Interviewer: The target is a response regulator receiver domain-containing protein from Flavobacteriaceae.

Target sequence: MLKSICIVDDSSIFLFTAEKMISFLNLAEEVITFKNGEEALTYFKNLKNNEQQFPDLTLLDINMPKMNGWEFLEALKELSIKALNIYIVSSSVDPTDIEKSNMYDVLNGYLYKPLSPEILREVIENCN

Starting nanobody sequence: QVQLVESGGGLVQSGDSLRLSCTASGRTSLIIFMGWYRQAPGKRRELVADILVNGEIFYADSVKGRFTISRDNTKDTVYLQMNSLKPEDTAVYYCNAFLHLVKNKYWGKGTQVTVSS

Designer: All structures and binding outcomes here are computed, not measured.

Interviewer: Numbering each chain sequentially, the first trial changes the binder's L to V at position 52 and K to S at 103. In CDR2, L52 rests against the target's V93 and Y112. In CDR3, K103 lies along target residues 107 to 109 and hydrogen-bonds to N102, Y104 and L107. What happens?

Designer: The modelled interface deteriorates sharply, leaving no reliable pose. Both replacements are shorter and may fall short of their partners, but their effects can't be separated.

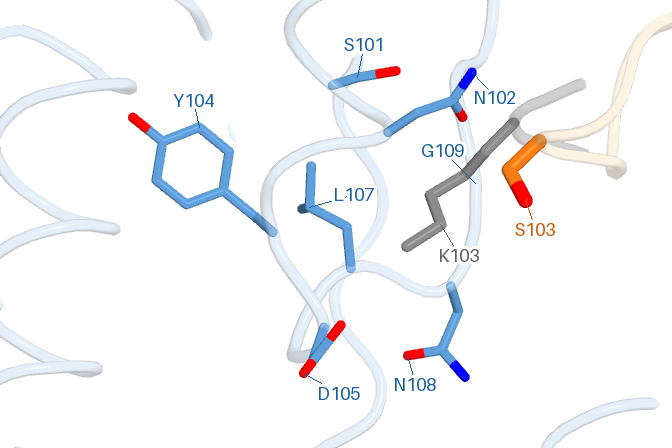
K to S at binder position 103 near target N102, Y104 and L107, with the old side chain gray, the new orange and the target blue. The close-ups each come from a single predicted structure, whose polar contacts are dashed; the text follows the consensus of the predictions, so the two can differ.

Interviewer: Next come R to S at position 27, F to L at 98 and H to F at 100. R27, in CDR1, forms a salt bridge with target E122. In CDR3, F98 contacts target I98 and Y110, while H100 meets L111, Y112 and I119 and hydrogen-bonds to Y112's backbone.

Designer: The calculation strongly disfavors the set and cannot place the binder with confidence. Serine can't form the salt bridge, nor phenylalanine the side-chain hydrogen bond, so either loss could matter.

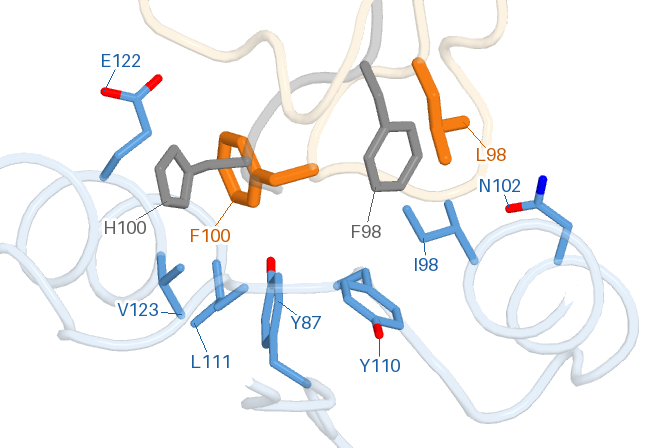
H to F at 100 and F to L at 98, near target I98, Y110 and L111.

Interviewer: What about F to W at position 33, K to D at 103 and N to D at 104? F33, in CDR1, sits against target V93 and I98. K103 holds the loop around target L107, and binder N104 hydrogen-bonds to target N102.

Designer: These are expected to reduce affinity greatly, and no dependable pose emerges. Aspartate can't donate lysine's hydrogen bonds to backbone carbonyls, though tryptophan's bulk could also be responsible.

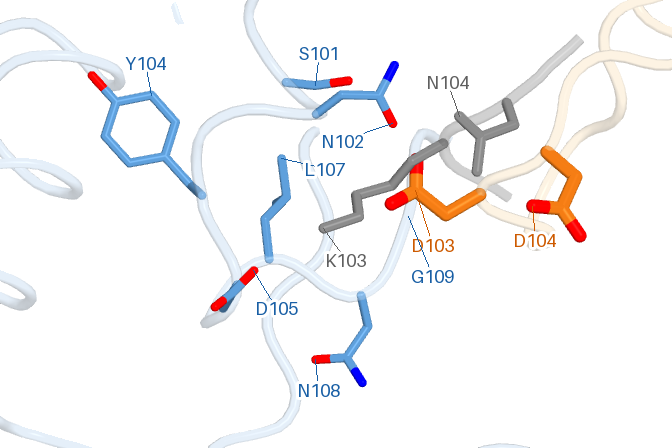
K to D at 103 and N to D at 104, overlaid on the earlier pose near target N102, Y104 and L107.

Interviewer: Then L to I at position 30, where CDR1 leans on target E122, with L to E at 52, against target V93 and Y112?

Designer: The modelled interface deteriorates severely, and the binder's placement becomes uncertain. A charge beside those largely nonpolar side chains may be costly, but the edit at 30 could contribute.

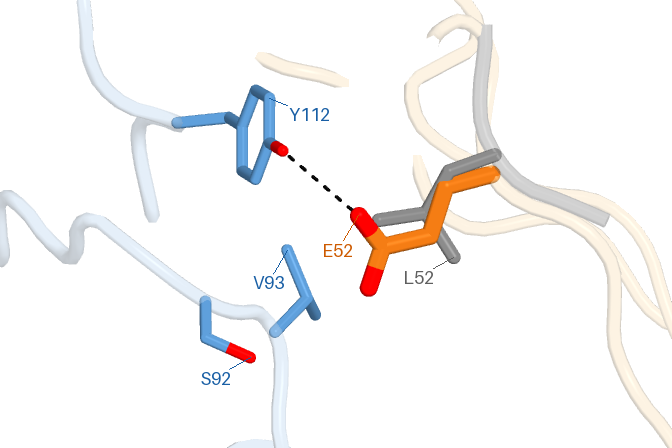
L to E at 52, near target S92, V93 and Y112.

Interviewer: The next trial is V to G at position 102 alone. This CDR3 valine bonds backbone to backbone with target Y110.

Designer: It is heavily disfavored by the calculation, with no trustworthy pose. Glycine keeps the atoms for that bond, so I infer that its flexibility unsettles the pairing with the target's strand.

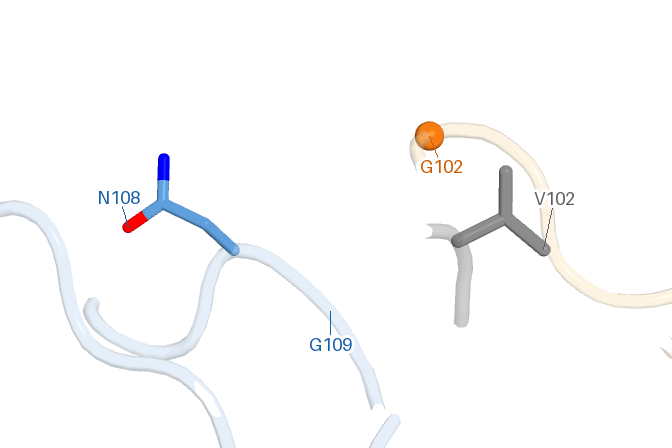
V to G at 102, overlaid on the earlier pose near target N108 and G109.

Interviewer: And E to D at position 56 with L to I at 101? E56, in CDR2, only grazes target Y112. L101, in CDR3, pairs with target Y110's backbone and nestles among Y87, L111, E122 and V123.

Designer: Predicted affinity falls steeply, and the model finds no convincing arrangement. Isoleucine branches next to the backbone and may fit that site poorly, although the aspartate's part is unknown.

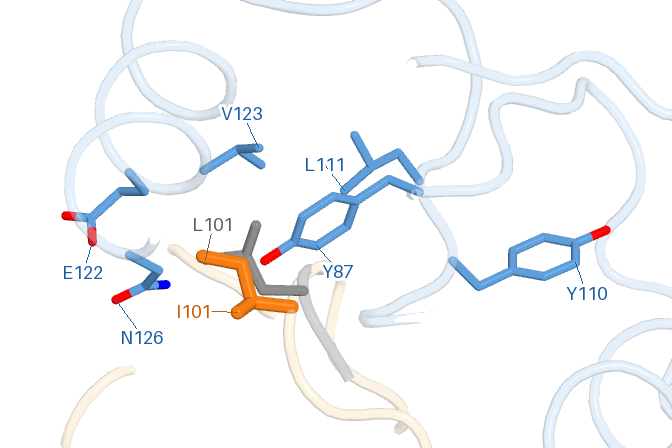
L to I at 101, near target Y87, L111, E122 and V123.

Interviewer: Now take I to M at position 32, F to Y at 98 and K to Q at 103. I32, in CDR1, touches target Y112, F98 meets target I98 and Y110, and K103 bonds to the loop around L107.

Designer: The calculation again strongly disfavors the variant, giving no settled pose. Losing lysine's charge or adding a hydroxyl beside target I98 might explain it, but no edit is isolated.

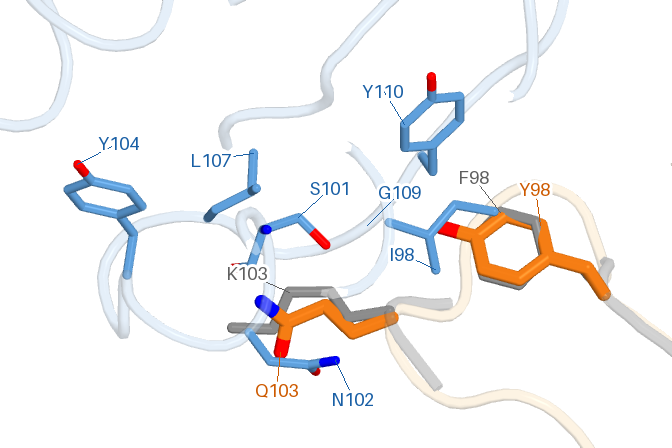
K to Q at 103 and F to Y at 98, overlaid on the earlier pose near target I98, L107 and Y110.

Interviewer: How about I to W at position 32, N to R at 54 and K to H at 103? I32 contacts target Y112, N54 in CDR2 hydrogen-bonds to it, and K103 has the same loop contacts.

Designer: The modelled interface deteriorates drastically, without a credible pose. Larger residues may crowd Y112, and histidine lacks lysine's reach. Every set replacing K103 so far fares badly, which is suggestive rather than conclusive.

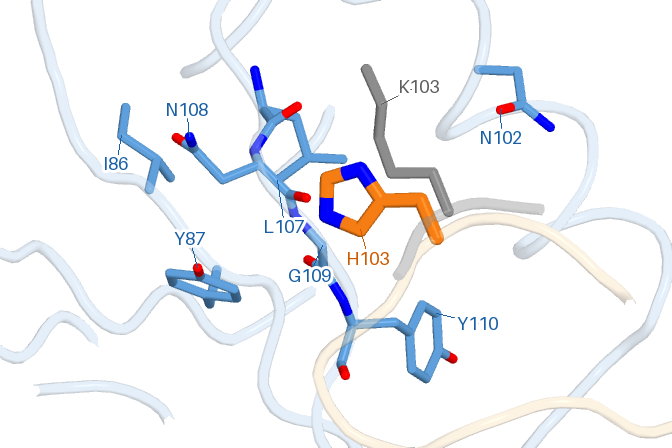
K to H at 103, overlaid on the earlier pose near target N102, L107 and N108.

Interviewer: Next is H to Q at position 100 with K to L at 105, both in CDR3. H100 touches target L111, Y112 and I119 and bonds to Y112's backbone. K105 has no lasting target contact.

Designer: The modelled interface improves greatly, making this the current lead. Q100 keeps the hydrogen bond and the packing against Y112, while L105 just brushes target I98. Binder I32 gains target V93, and F33 and D50 gain P95. Meanwhile, L52 loses V93, and L101 loses Y87 and L111. Flexible glutamine may let the binder settle differently, or leucine may suit I98's surroundings better than a charge. The credit is shared.

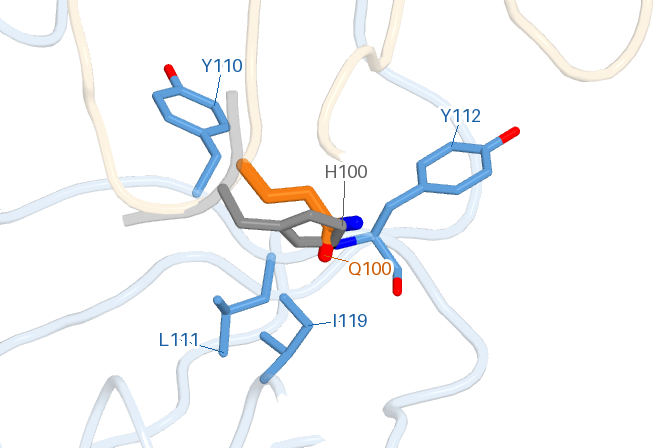
H to Q at 100, near target L111, Y112 and I119.

Interviewer: On that lead, what does F to L at position 98 do alone? The ring now touches target V93, I98 and Y110.

Designer: It is expected to enhance affinity and becomes the current lead. Leucine retains target I98 and Y110 but gives up V93, as does binder I32. K103 trades a backbone hydrogen bond to target S101 for packing against N108, and L105 settles onto target I98. A smaller hydrophobic residue may let its neighbors sit closer. The earlier set containing this edit may therefore suffer from its other edits, though the background differs.

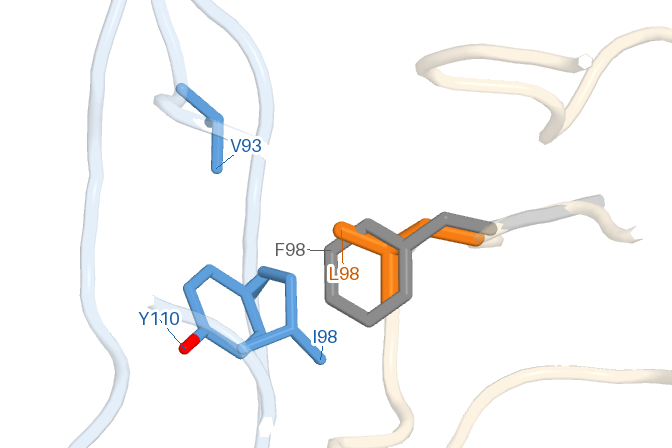
F to L at 98, near target V93, I98 and Y110.

Interviewer: Then Q to K at position 100 and L to I at 105? Q100 lies against target L111 and Y112 and bonds to Y112's backbone, while L105 rests on target I98.

Designer: The calculation strongly disfavors the pair, and no reliable pose remains. Lysine may put a charge into too nonpolar a spot, or isoleucine's shape may suit I98 less well.

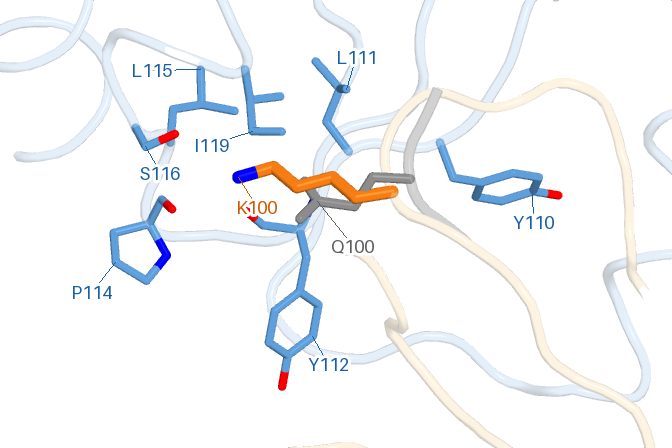
Q to K at 100, overlaid on the earlier pose near target L111, Y112 and I119.

Interviewer: Consider F to Y at position 58, L to F at 101 and V to R at 102. F58, in CDR2, contacts target D94 and P95. L101 touches target E122, and both L101 and V102 pair with Y110's backbone.

Designer: Together they are favored by the calculation and give the current lead. F101 reaches target L111, I119, E122 and V123, and both backbone pairings survive. Y58 makes no consistent contact, and binder I32 regains target V93. Fuller packing by the ring at 101 is a plausible reason, though unproven. R102 suggests the backbone pairing doesn't require valine specifically.

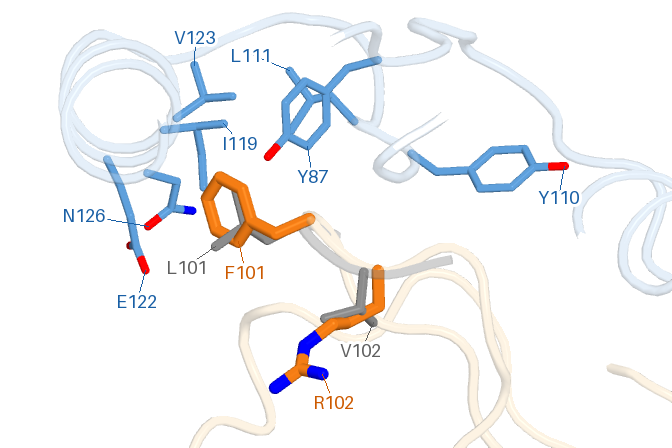
L to F at 101 and V to R at 102, near target Y110, L111, I119 and V123.

Interviewer: What of I to M at position 32, N to I at 54 and F to Y at 101? I32 now touches target V93, Y110 and Y112. N54 packs against and hydrogen-bonds to Y112, and F101 sits among L111, I119, E122 and V123.

Designer: The expected result is a large reduction in affinity, with no believable pose. Isoleucine can't make asparagine's side-chain hydrogen bond, and tyrosine may bury a hydroxyl. Methionine's role is unresolved.

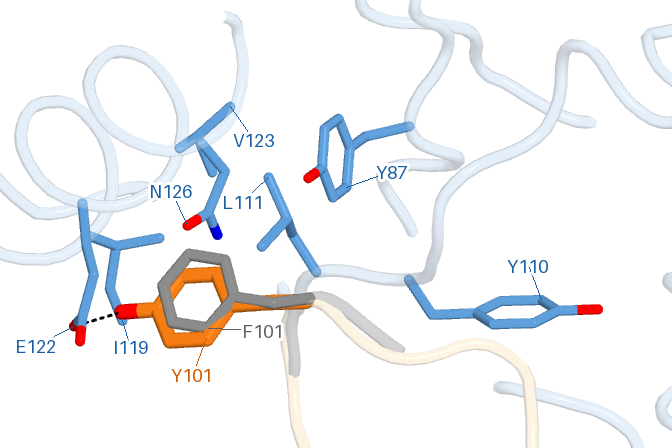
F to Y at 101, near target L111, I119, E122 and V123.

Interviewer: And D to V at position 50, where CDR2 touches target P95?

Designer: The modelled interface is essentially unchanged, so the current lead stays. Valine also sits against P95, suggesting that this contact doesn't depend on charge.

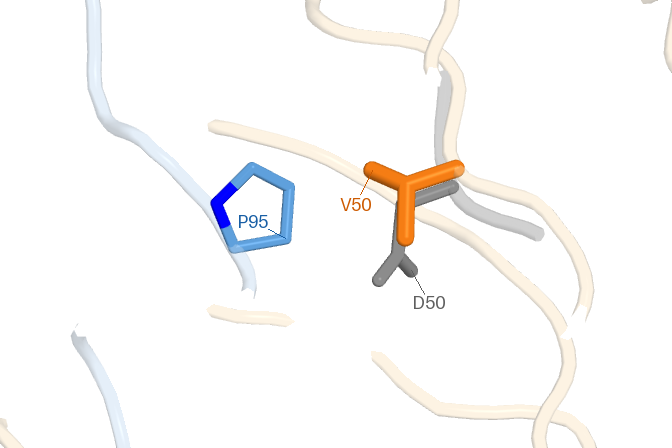
D to V at 50, beside target P95.

Interviewer: How about L to I at position 52 and Y to K at 58? L52 now rests on target S92 and P95, while Y58 has no stable partner.

Designer: The pair is disfavored by the calculation, and the current lead stands. I52 contacts target Y112 instead, and K58 forms a salt bridge with D94. That exposed charge pair may not repay the lost packing.

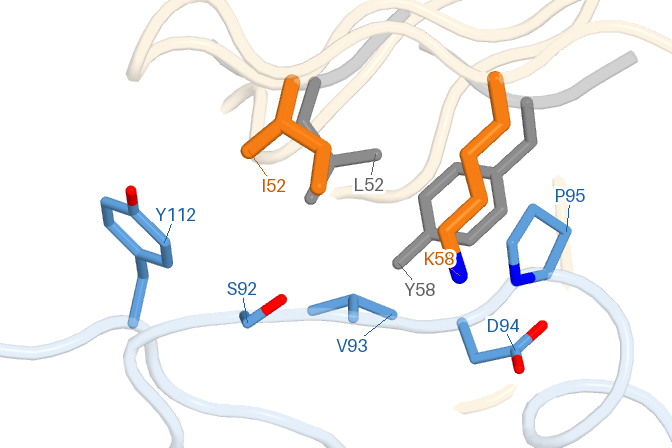
L to I at 52 and Y to K at 58, near target S92, D94, P95 and Y112.

Interviewer: Which design is best overall?

Designer: The one carrying Y58, L98, Q100, F101, R102 and L105. Its modelled interface is confident and greatly improved over the start.

Final sequence: QVQLVESGGGLVQSGDSLRLSCTASGRTSLIIFMGWYRQAPGKRRELVADILVNGEIYYADSVKGRFTISRDNTKDTVYLQMNSLKPEDTAVYYCNALLQFRKNLYWGKGTQVTVSS

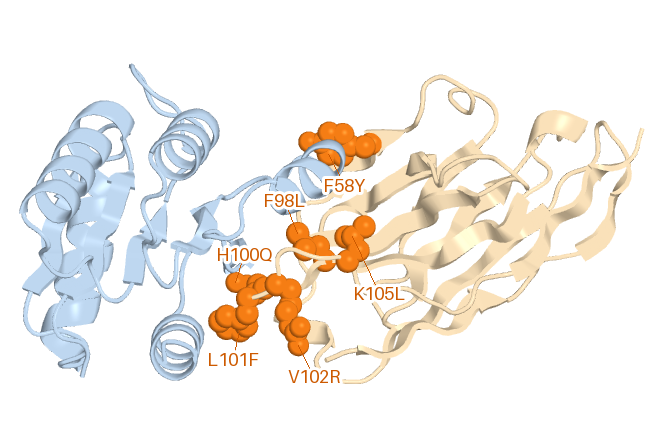
The whole final complex, with the target pale blue, the binder pale orange and side chains differing from the start as orange spheres.

Interviewer: So what does this target want from a binder?

Designer: The predictions favor a CDR3 whose positions 101 and 102 pair with target Y110's backbone. Around that, they favor a neutral hydrogen-bonding residue at 100 for target Y112, phenylalanine at 101 for L111, I119 and V123, and lysine at 103 for the loop around L107. Leucines suit 98 and 105, against target Y110 and I98 respectively.

In the other loops, they favor keeping hydrophobic I32, F33 and L52 over the target's V93, P95 and I98 patch, N54 for target Y112, and R27 for E122. Position 50 accepts aspartate or valine.

The clearest thing to avoid is glycine at 102. Replacing K103, L52 or N54, or putting isoleucine or tyrosine at 101, also looks unfavorable in the predictions, though those warnings come only from combined edits.